The starting design is a 115-residue nanobody (VHH) against a transposase family protein from Phaeodactylibacter, possibly just one domain of it. All structures here are models, and every effect on binding comes from calculation rather than experiment.

Target sequence: MDYRTITSKRQFKDATSYNKADFLKLLKDYEDTYFDKYGKSYEKYIEENVLEIPKLKTLGDALFFVLFKLKNDMIWGSFGLVFNMSESAAHRNFELFLSLLEETLDKKK

Starting nanobody, numbered sequentially rather than by an antibody scheme: QVQLVESGGGLVQAGGSLRLSCAASGFTVDDYNMYWYRQAPGKEREWVAAIMKGGRGIEYADSVKGRFTISRDNAKNTVYLQMNSLKPEDTAVYYCYVILDDEYWGQGTQVTVSA

Folding the sequences together gives this model.
Amino acid sequence: MDYRTITSKRQFKDATSYNKADFLKLLKDYEDTYFDKYGKSYEKYIEENVLEIPKLKTLGDALFFVLFKLKNDMIWGSFGLVFNMSESAAHRNFELFLSLLEETLDKKK
Amino acid sequence: QVQLVESGGGLVQAGGSLRLSCAASGFTVDDYNMYWYRQAPGKEREWVAAIMKGGRGIEYADSVKGRFTISRDNAKNTVYLQMNSLKPEDTAVYYCYVILDDEYWGQGTQVTVSA
């Protein structure tokens, strides 16, 4: 699922609880948090270290993935199917990128 | 005062090229993610390209990959969209966009691609 192709404001808010403007505002903070923690962008890390291209290619994809799970109470198998990854990969990615979201939100305190 | 001013639109034949400019004031373009959107008649505004803060990344819509290039000139505080191999389907008003404390749109620049 590619959040960039969602043009319906209602569908985007139903998927994430955010309108697109607020999502993009959060995304910038999310990207800043990652960069501050690791010294390079997620996309640069992927470029330098990837033997296999991950399903979550950008932090925008990762943020949408996390927000989608939080908004929609799906079992892990179904969630993985929607994002074209195994149940175990979905669980692992969610934990990783939820942690980054929590750090991002904590910085605003 | 935050302002975005697009320029460089016009009428061009299919297969031709245009370079759009988005001159920004009231903020530093390199400190924010900058976006190009477009809106064709009777359609919703759609995302075209993004250039991330500090050169951290560049993204394109599938429909423009390999034909369009987004770039930034920090000395001029300006974002560009180089559009090559233009198609009639690229006909739209093109908008520059940024989100700061609020969302800001430019006035738009018309691109018309004739068959």

The nanobody sits mainly against a helical stretch of the target. Its Tyr35, Tyr97 and Ile99 gather around target Leu24, while its Tyr32 rests on target Lys28 and its Asn33 hydrogen-bonds to target Glu31. From CDR2, Lys53 and Arg56 both form salt bridges with target Asp32. Nanobody Trp47 and Glu59 meet target Arg4. This design is the first running best.

## Design 1: Tyr32→Phe, Lys53→Thr, Asp101→Ser

Nanobody Tyr32 lies against target Lys28, Lys53 pairs with target Asp32 while sitting near Lys28, and Asp101 makes a backbone hydrogen bond with target Lys25. With all three mutated, predicted affinity falls sharply, and the model finds no reliable pose. Losing the salt bridge may contribute, but the mutations cannot be judged separately.

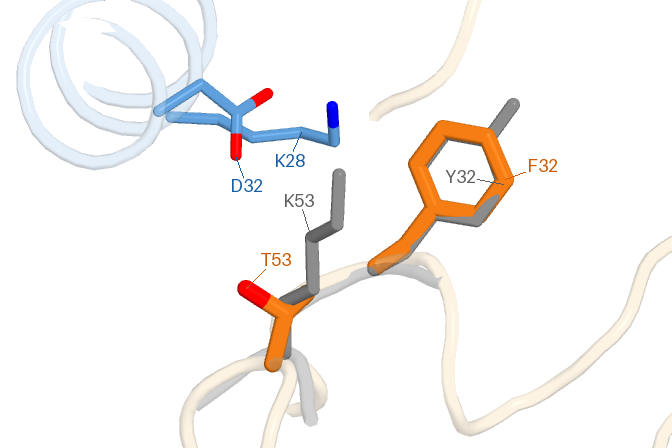
Lys53→Thr and Tyr32→Phe overlaid on the earlier pose near target Lys28 and Asp32, with old side chains gray, new ones orange and target residues blue. In every panel, a dashed line is a polar contact in that particular model; the description keeps to bonds found in a majority of the models.

## Design 2: Gly54→Tyr

Gly54, in the nanobody's CDR2, has no lasting contact with the target. Placing a tyrosine here is predicted to destabilize the complex greatly. The binding mode becomes uncertain, and the contacts offer no explanation.

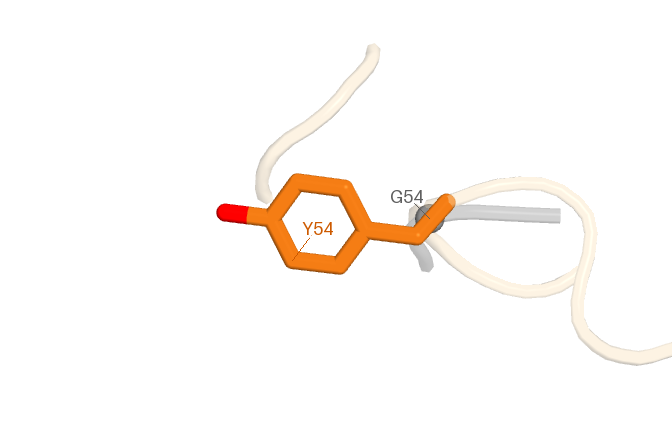
Gly54→Tyr overlaid on the earlier pose, with no target residue near enough to draw.

## Design 3: Arg56→Lys

Nanobody Arg56 forms a salt bridge with target Asp32, lies against Phe35 and Ser41, and has a backbone hydrogen bond with Ser41. Computed binding goes far down with lysine, and no dependable pose emerges. The charge is retained, so in this setting arginine's reach and flat guanidinium group may matter too.

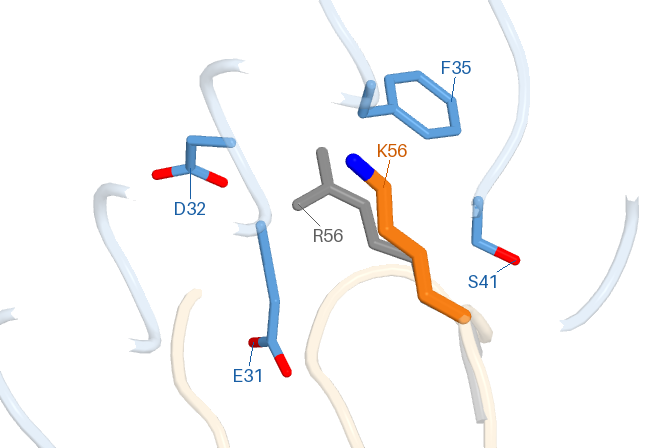
Arg56→Lys on the earlier pose, beside target Glu31, Asp32, Phe35 and Ser41.

## Design 4: Glu59→Met

Nanobody Glu59 pairs with target Arg4 and touches Thr58, but also sits near the like-charged target Glu43. The predicted effect of methionine is strongly negative, leaving the placement unresolved. It would remove the repulsion, but probably at the cost of a polar partner for Arg4.

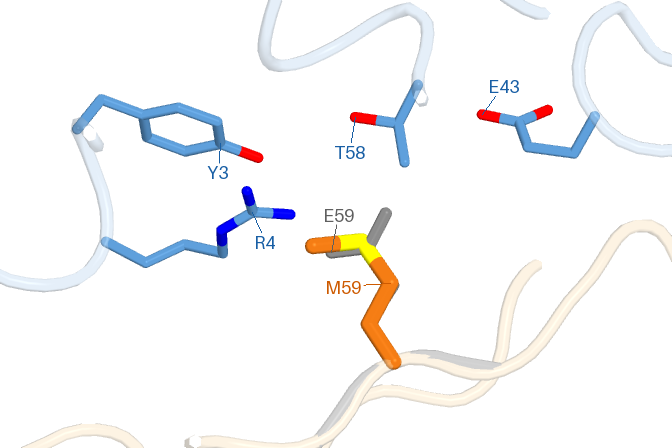
Glu59→Met on the earlier pose, among target Tyr3, Arg4, Glu43 and Thr58.

## Design 5: Tyr97→Thr

In the nanobody's CDR3, Tyr97 presses against target Leu24. Predicted affinity falls steeply when it becomes threonine, and the model cannot dock the variant with confidence. The short side chain likely fails to cover the leucine as the ring does.

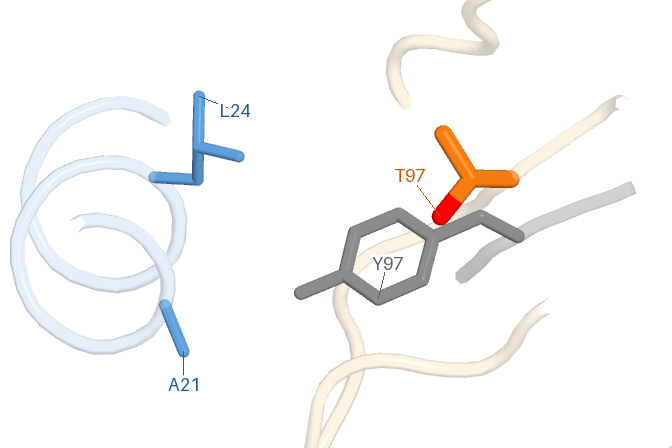
Tyr97→Thr with target Ala21 and Leu24.

## Design 6: Ile99→Asp

Nanobody Ile99 nestles among target Ala21, Leu24 and Lys25. Aspartate is predicted to destabilize the complex severely, with no settled pose. Despite the nearby lysine, this spot seems to favor hydrocarbon, and burying a carboxylate against alanine and leucine would be costly.

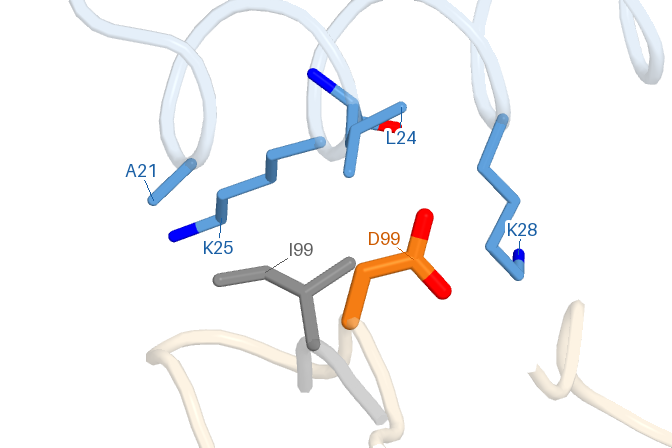
Ile99→Asp on the earlier pose, facing target Ala21, Leu24, Lys25 and Lys28.

## Design 7: Leu100→Arg

Leu100 of the nanobody only grazes target Lys25. With arginine in its place, computed binding goes down by a wide margin and the pose is uncertain. Added positive charge near the lysine could be responsible, though so slight a contact is weak evidence.

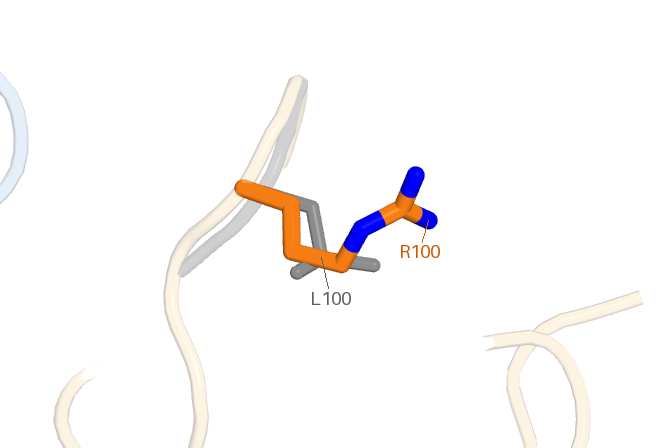
Leu100→Arg on the earlier pose, with no target residue within drawing distance.

## Design 8: Lys53→Pro, Ile99→Met, Glu103→Asp

Nanobody Lys53 pairs with target Asp32, Ile99 contacts target Ala21, Leu24 and Lys25, and Glu103 brushes Ala21. Together the mutations have a large negative predicted effect, and no convincing complex forms in the model. Proline removes a charge and restricts the backbone, while methionine reshapes a nonpolar contact, but no one mutation can be blamed.

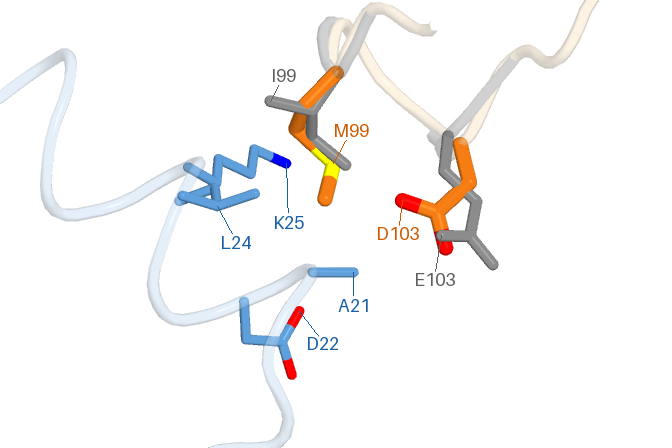
Ile99→Met and Glu103→Asp on the earlier pose, near target Ala21, Asp22, Leu24 and Lys25.

## Design 9: Arg56→Leu

This mutation replaces the nanobody arginine that engages target Asp32, Phe35 and Ser41. Predicted affinity falls a long way, without a trustworthy pose. Leucine could in principle lie against a phenylalanine, but it offers nothing to an acidic residue, which may be the problem.

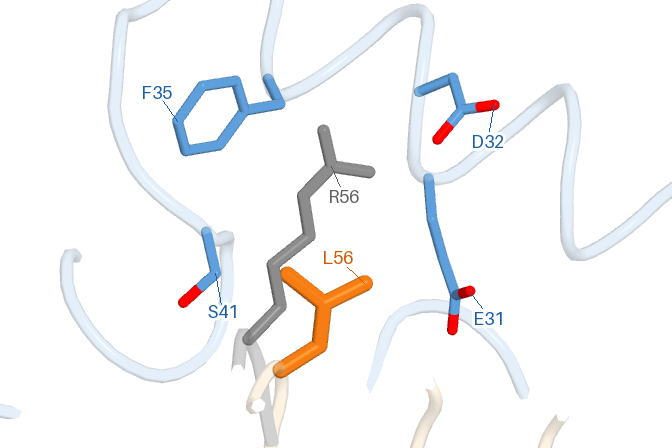
Arg56→Leu with target Glu31, Asp32, Phe35 and Ser41.

## Design 10: Tyr35→Trp

Nanobody Tyr35, in CDR1, rests on target Leu24. The larger ring is predicted to destabilize the complex substantially. The nanobody adopts a different pose, with Trp35 against target Glu31 instead, which suggests that the indole does not fit the original space beside Leu24.

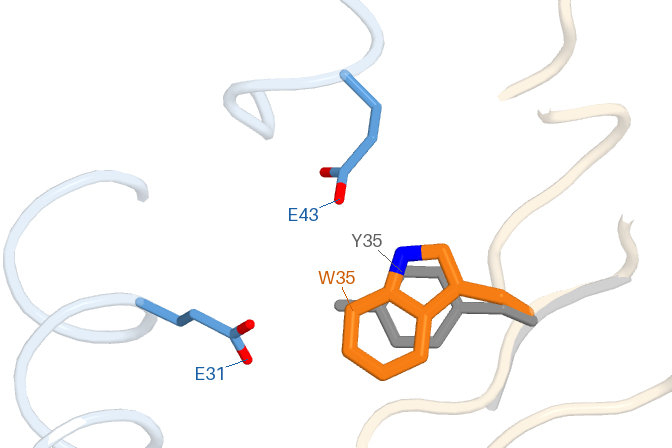
Tyr35→Trp near target Glu31 and Glu43, with the old nanobody overlaid on the new pose.

## Design 11: Met52→Arg

Met52 in the nanobody's CDR2 makes only glancing contact with target Glu31. Computed binding goes sharply down with arginine, and the model settles on no clear arrangement. A nearby acid evidently does not guarantee a useful salt bridge, but the contacts do not reveal why.

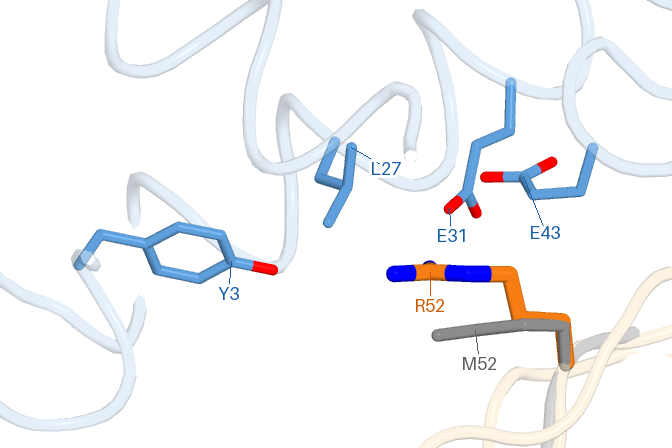
Met52→Arg on the earlier pose, near target Tyr3, Leu27, Glu31 and Glu43.

## Design 12: Met52→Tyr, Tyr97→His, Leu100→Phe

Nanobody Met52 and Leu100 lightly touch target Glu31 and Lys25, respectively, while Tyr97 covers target Leu24. The predicted effect is heavily negative, and the docking is unreliable. A smaller, more polar ring at 97 may cover the leucine poorly, although the added bulk at 52 or 100 could also be responsible.

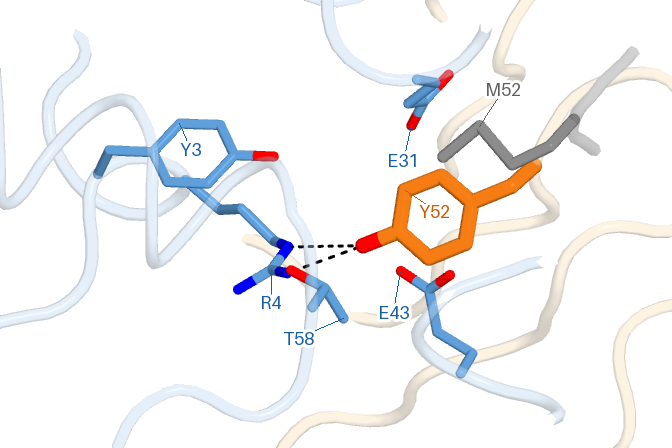
Met52→Tyr with target Tyr3, Arg4, Glu31, Glu43 and Thr58.

## Design 13: Asp31→Tyr, Arg56→Pro, Tyr97→Arg

Nanobody Asp31 skims target Lys28, Arg56 engages target Asp32, Phe35 and Ser41, and Tyr97 lies on target Leu24. Predicted affinity falls drastically, with no firm pose. Giving up both a salt bridge and an aromatic contact is a plausible cause, though their shares are unknown. The starting design is still the running best.

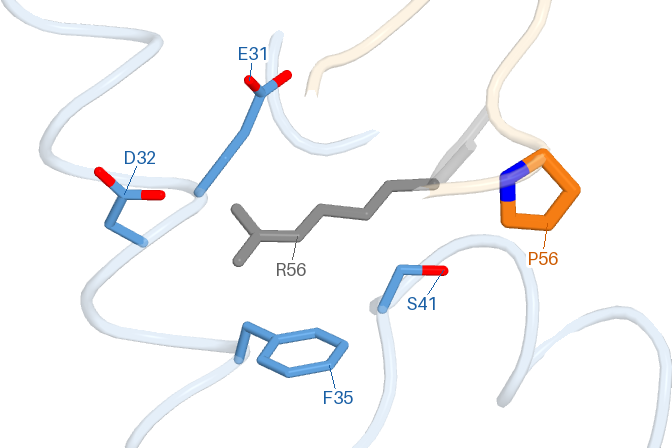
Arg56→Pro on the earlier pose, beside target Glu31, Asp32, Phe35 and Ser41.

## Design 14: Gly54→Tyr, Arg56→Lys, Glu59→Gln

Nanobody Gly54 has no stable contact, Arg56 occupies the patch around target Asp32, Phe35 and Ser41, and Glu59 pairs with target Arg4 close to Glu43. The combination is predicted to stabilize the complex, and it becomes the running best, with all three mutations carried forward.

The nanobody's contacts are redistributed. Tyr54 lies against target Glu31, Asp32, Phe35 and Ser41 and hydrogen-bonds to Asp32. Lys56 reaches a different acid, target Glu47, and forms a salt bridge there. Gln59 touches and hydrogen-bonds to target Arg4 without bringing a negative charge near Glu43. Lys53 loses its close packing against target Asp32.

Gly54→Tyr and Arg56→Lys each lower computed binding sharply on their own, so the mutations appear to depend on one another. Tyrosine may need the space that arginine vacates, while lysine may need something else to fill that patch. Glu59→Gln is not tested alone, and its share is unknown.

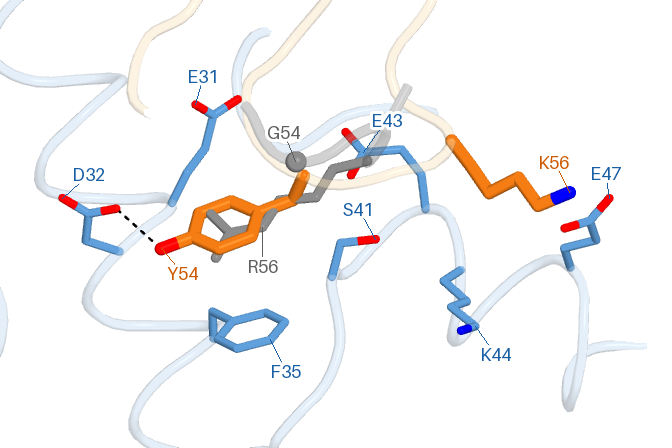
Arg56→Lys and Gly54→Tyr near target Asp32, Phe35, Ser41 and Glu47, with the old nanobody overlaid on the new pose.

## Design 15: Asp31→Phe

In the running best, nanobody Asp31 is only marginally in contact with target Lys28. Computed binding goes far down with phenylalanine, and the pose is no longer well defined. The aspartate's charge may help near this lysine, but the faint contact hardly explains so large a change.

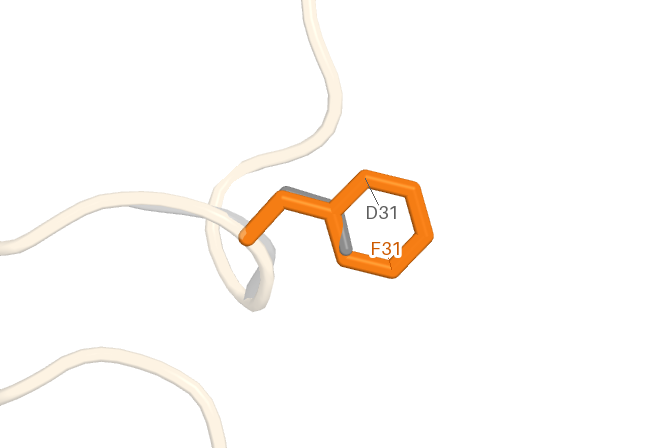
Asp31→Phe on the earlier pose, with no target residue close enough to show.

## Design 16: Tyr54→His

Nanobody Tyr54 spans target Glu31, Asp32, Phe35 and Ser41, with a hydrogen bond to Asp32. Histidine has a strongly negative predicted effect and yields no secure pose. Its smaller ring probably cannot both fill the patch and reach the aspartate, which supports a real role for tyrosine in this rearranged CDR2.

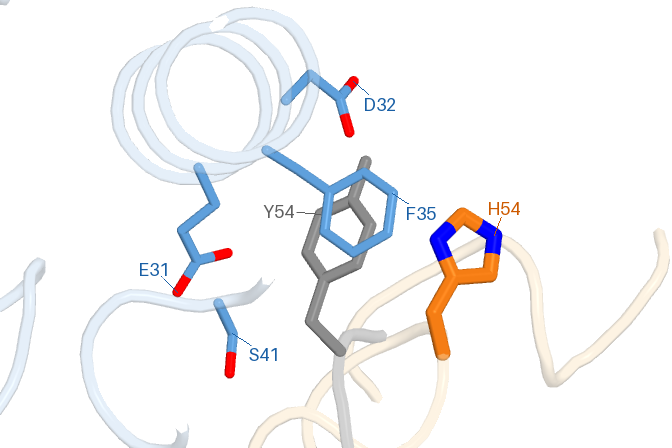
Tyr54→His on the earlier pose, against target Glu31, Asp32, Phe35 and Ser41.

## Design 17: Tyr32→Trp

Tyr32, in the nanobody's CDR1, lies against target Lys28. With tryptophan, predicted affinity rises, and this design becomes the running best. Trp32 keeps the same partner, so the gain plausibly comes from a broader ring covering the lysine's hydrocarbon chain, perhaps with a cation–π contribution.

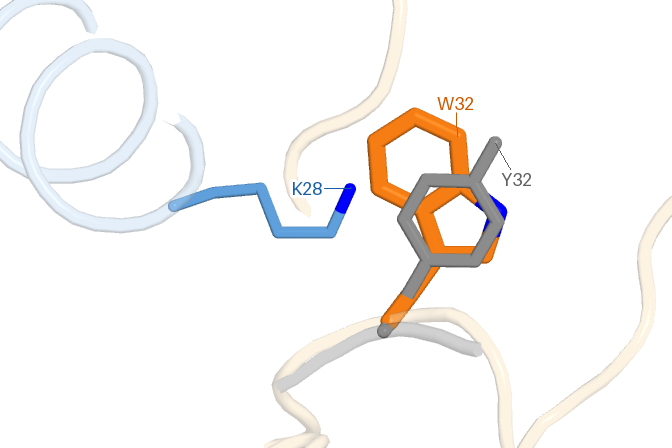
Tyr32→Trp against target Lys28.

## The resulting nanobody

Design 17 is the best overall, carrying Tyr32→Trp, Gly54→Tyr, Arg56→Lys and Glu59→Gln. Its predicted affinity is far above that of the start, and its interface is modelled with confidence.

Final sequence: QVQLVESGGGLVQAGGSLRLSCAASGFTVDDWNMYWYRQAPGKEREWVAAIMKYGKGIQYADSVKGRFTISRDNAKNTVYLQMNSLKPEDTAVYYCYVILDDEYWGQGTQVTVSA

In this model, nanobody Tyr54 contacts target Glu31, Asp32 and Phe35, and Lys53 retains its salt bridge with Asp32. Nanobody Lys56 runs along target Glu43 and Lys44 to pair with Glu47, and framework Glu44 of the nanobody touches target Thr7.

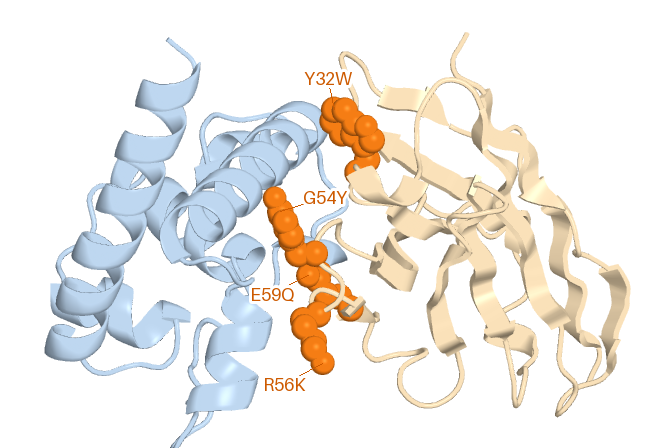
The final complex, with the target pale blue, the nanobody pale orange and the side chains that differ from the start as orange spheres.

## What the target wants

Around target Leu24, the predictions favor well-fitted nonpolar contact from nanobody Tyr35, Tyr97 and Ile99. At target Lys28 they favor a broad aromatic ring, supplied by Trp32. For the patch of target Glu31, Asp32 and Phe35, they favor Tyr54, which offers both a ring and a hydrogen-bond donor, but only in the design that also brings Lys56 to target Glu47 and the polar Gln59 to target Arg4. Nanobody Asn33, Trp47, Lys53 and Asp101 keep their target partners in the final model, although none is tested alone.

The predictions argue against enlarging nanobody position 35, shrinking 97, putting an acid at 99, or using histidine at 54, leucine at 56 or methionine at 59. Lightly contacting positions are not free to vary either: phenylalanine at 31 and arginine at 52 or 100 each lower computed binding sharply. In CDR2, the predictions favor judging mutations together, since ones that fare badly alone can belong to a better interface.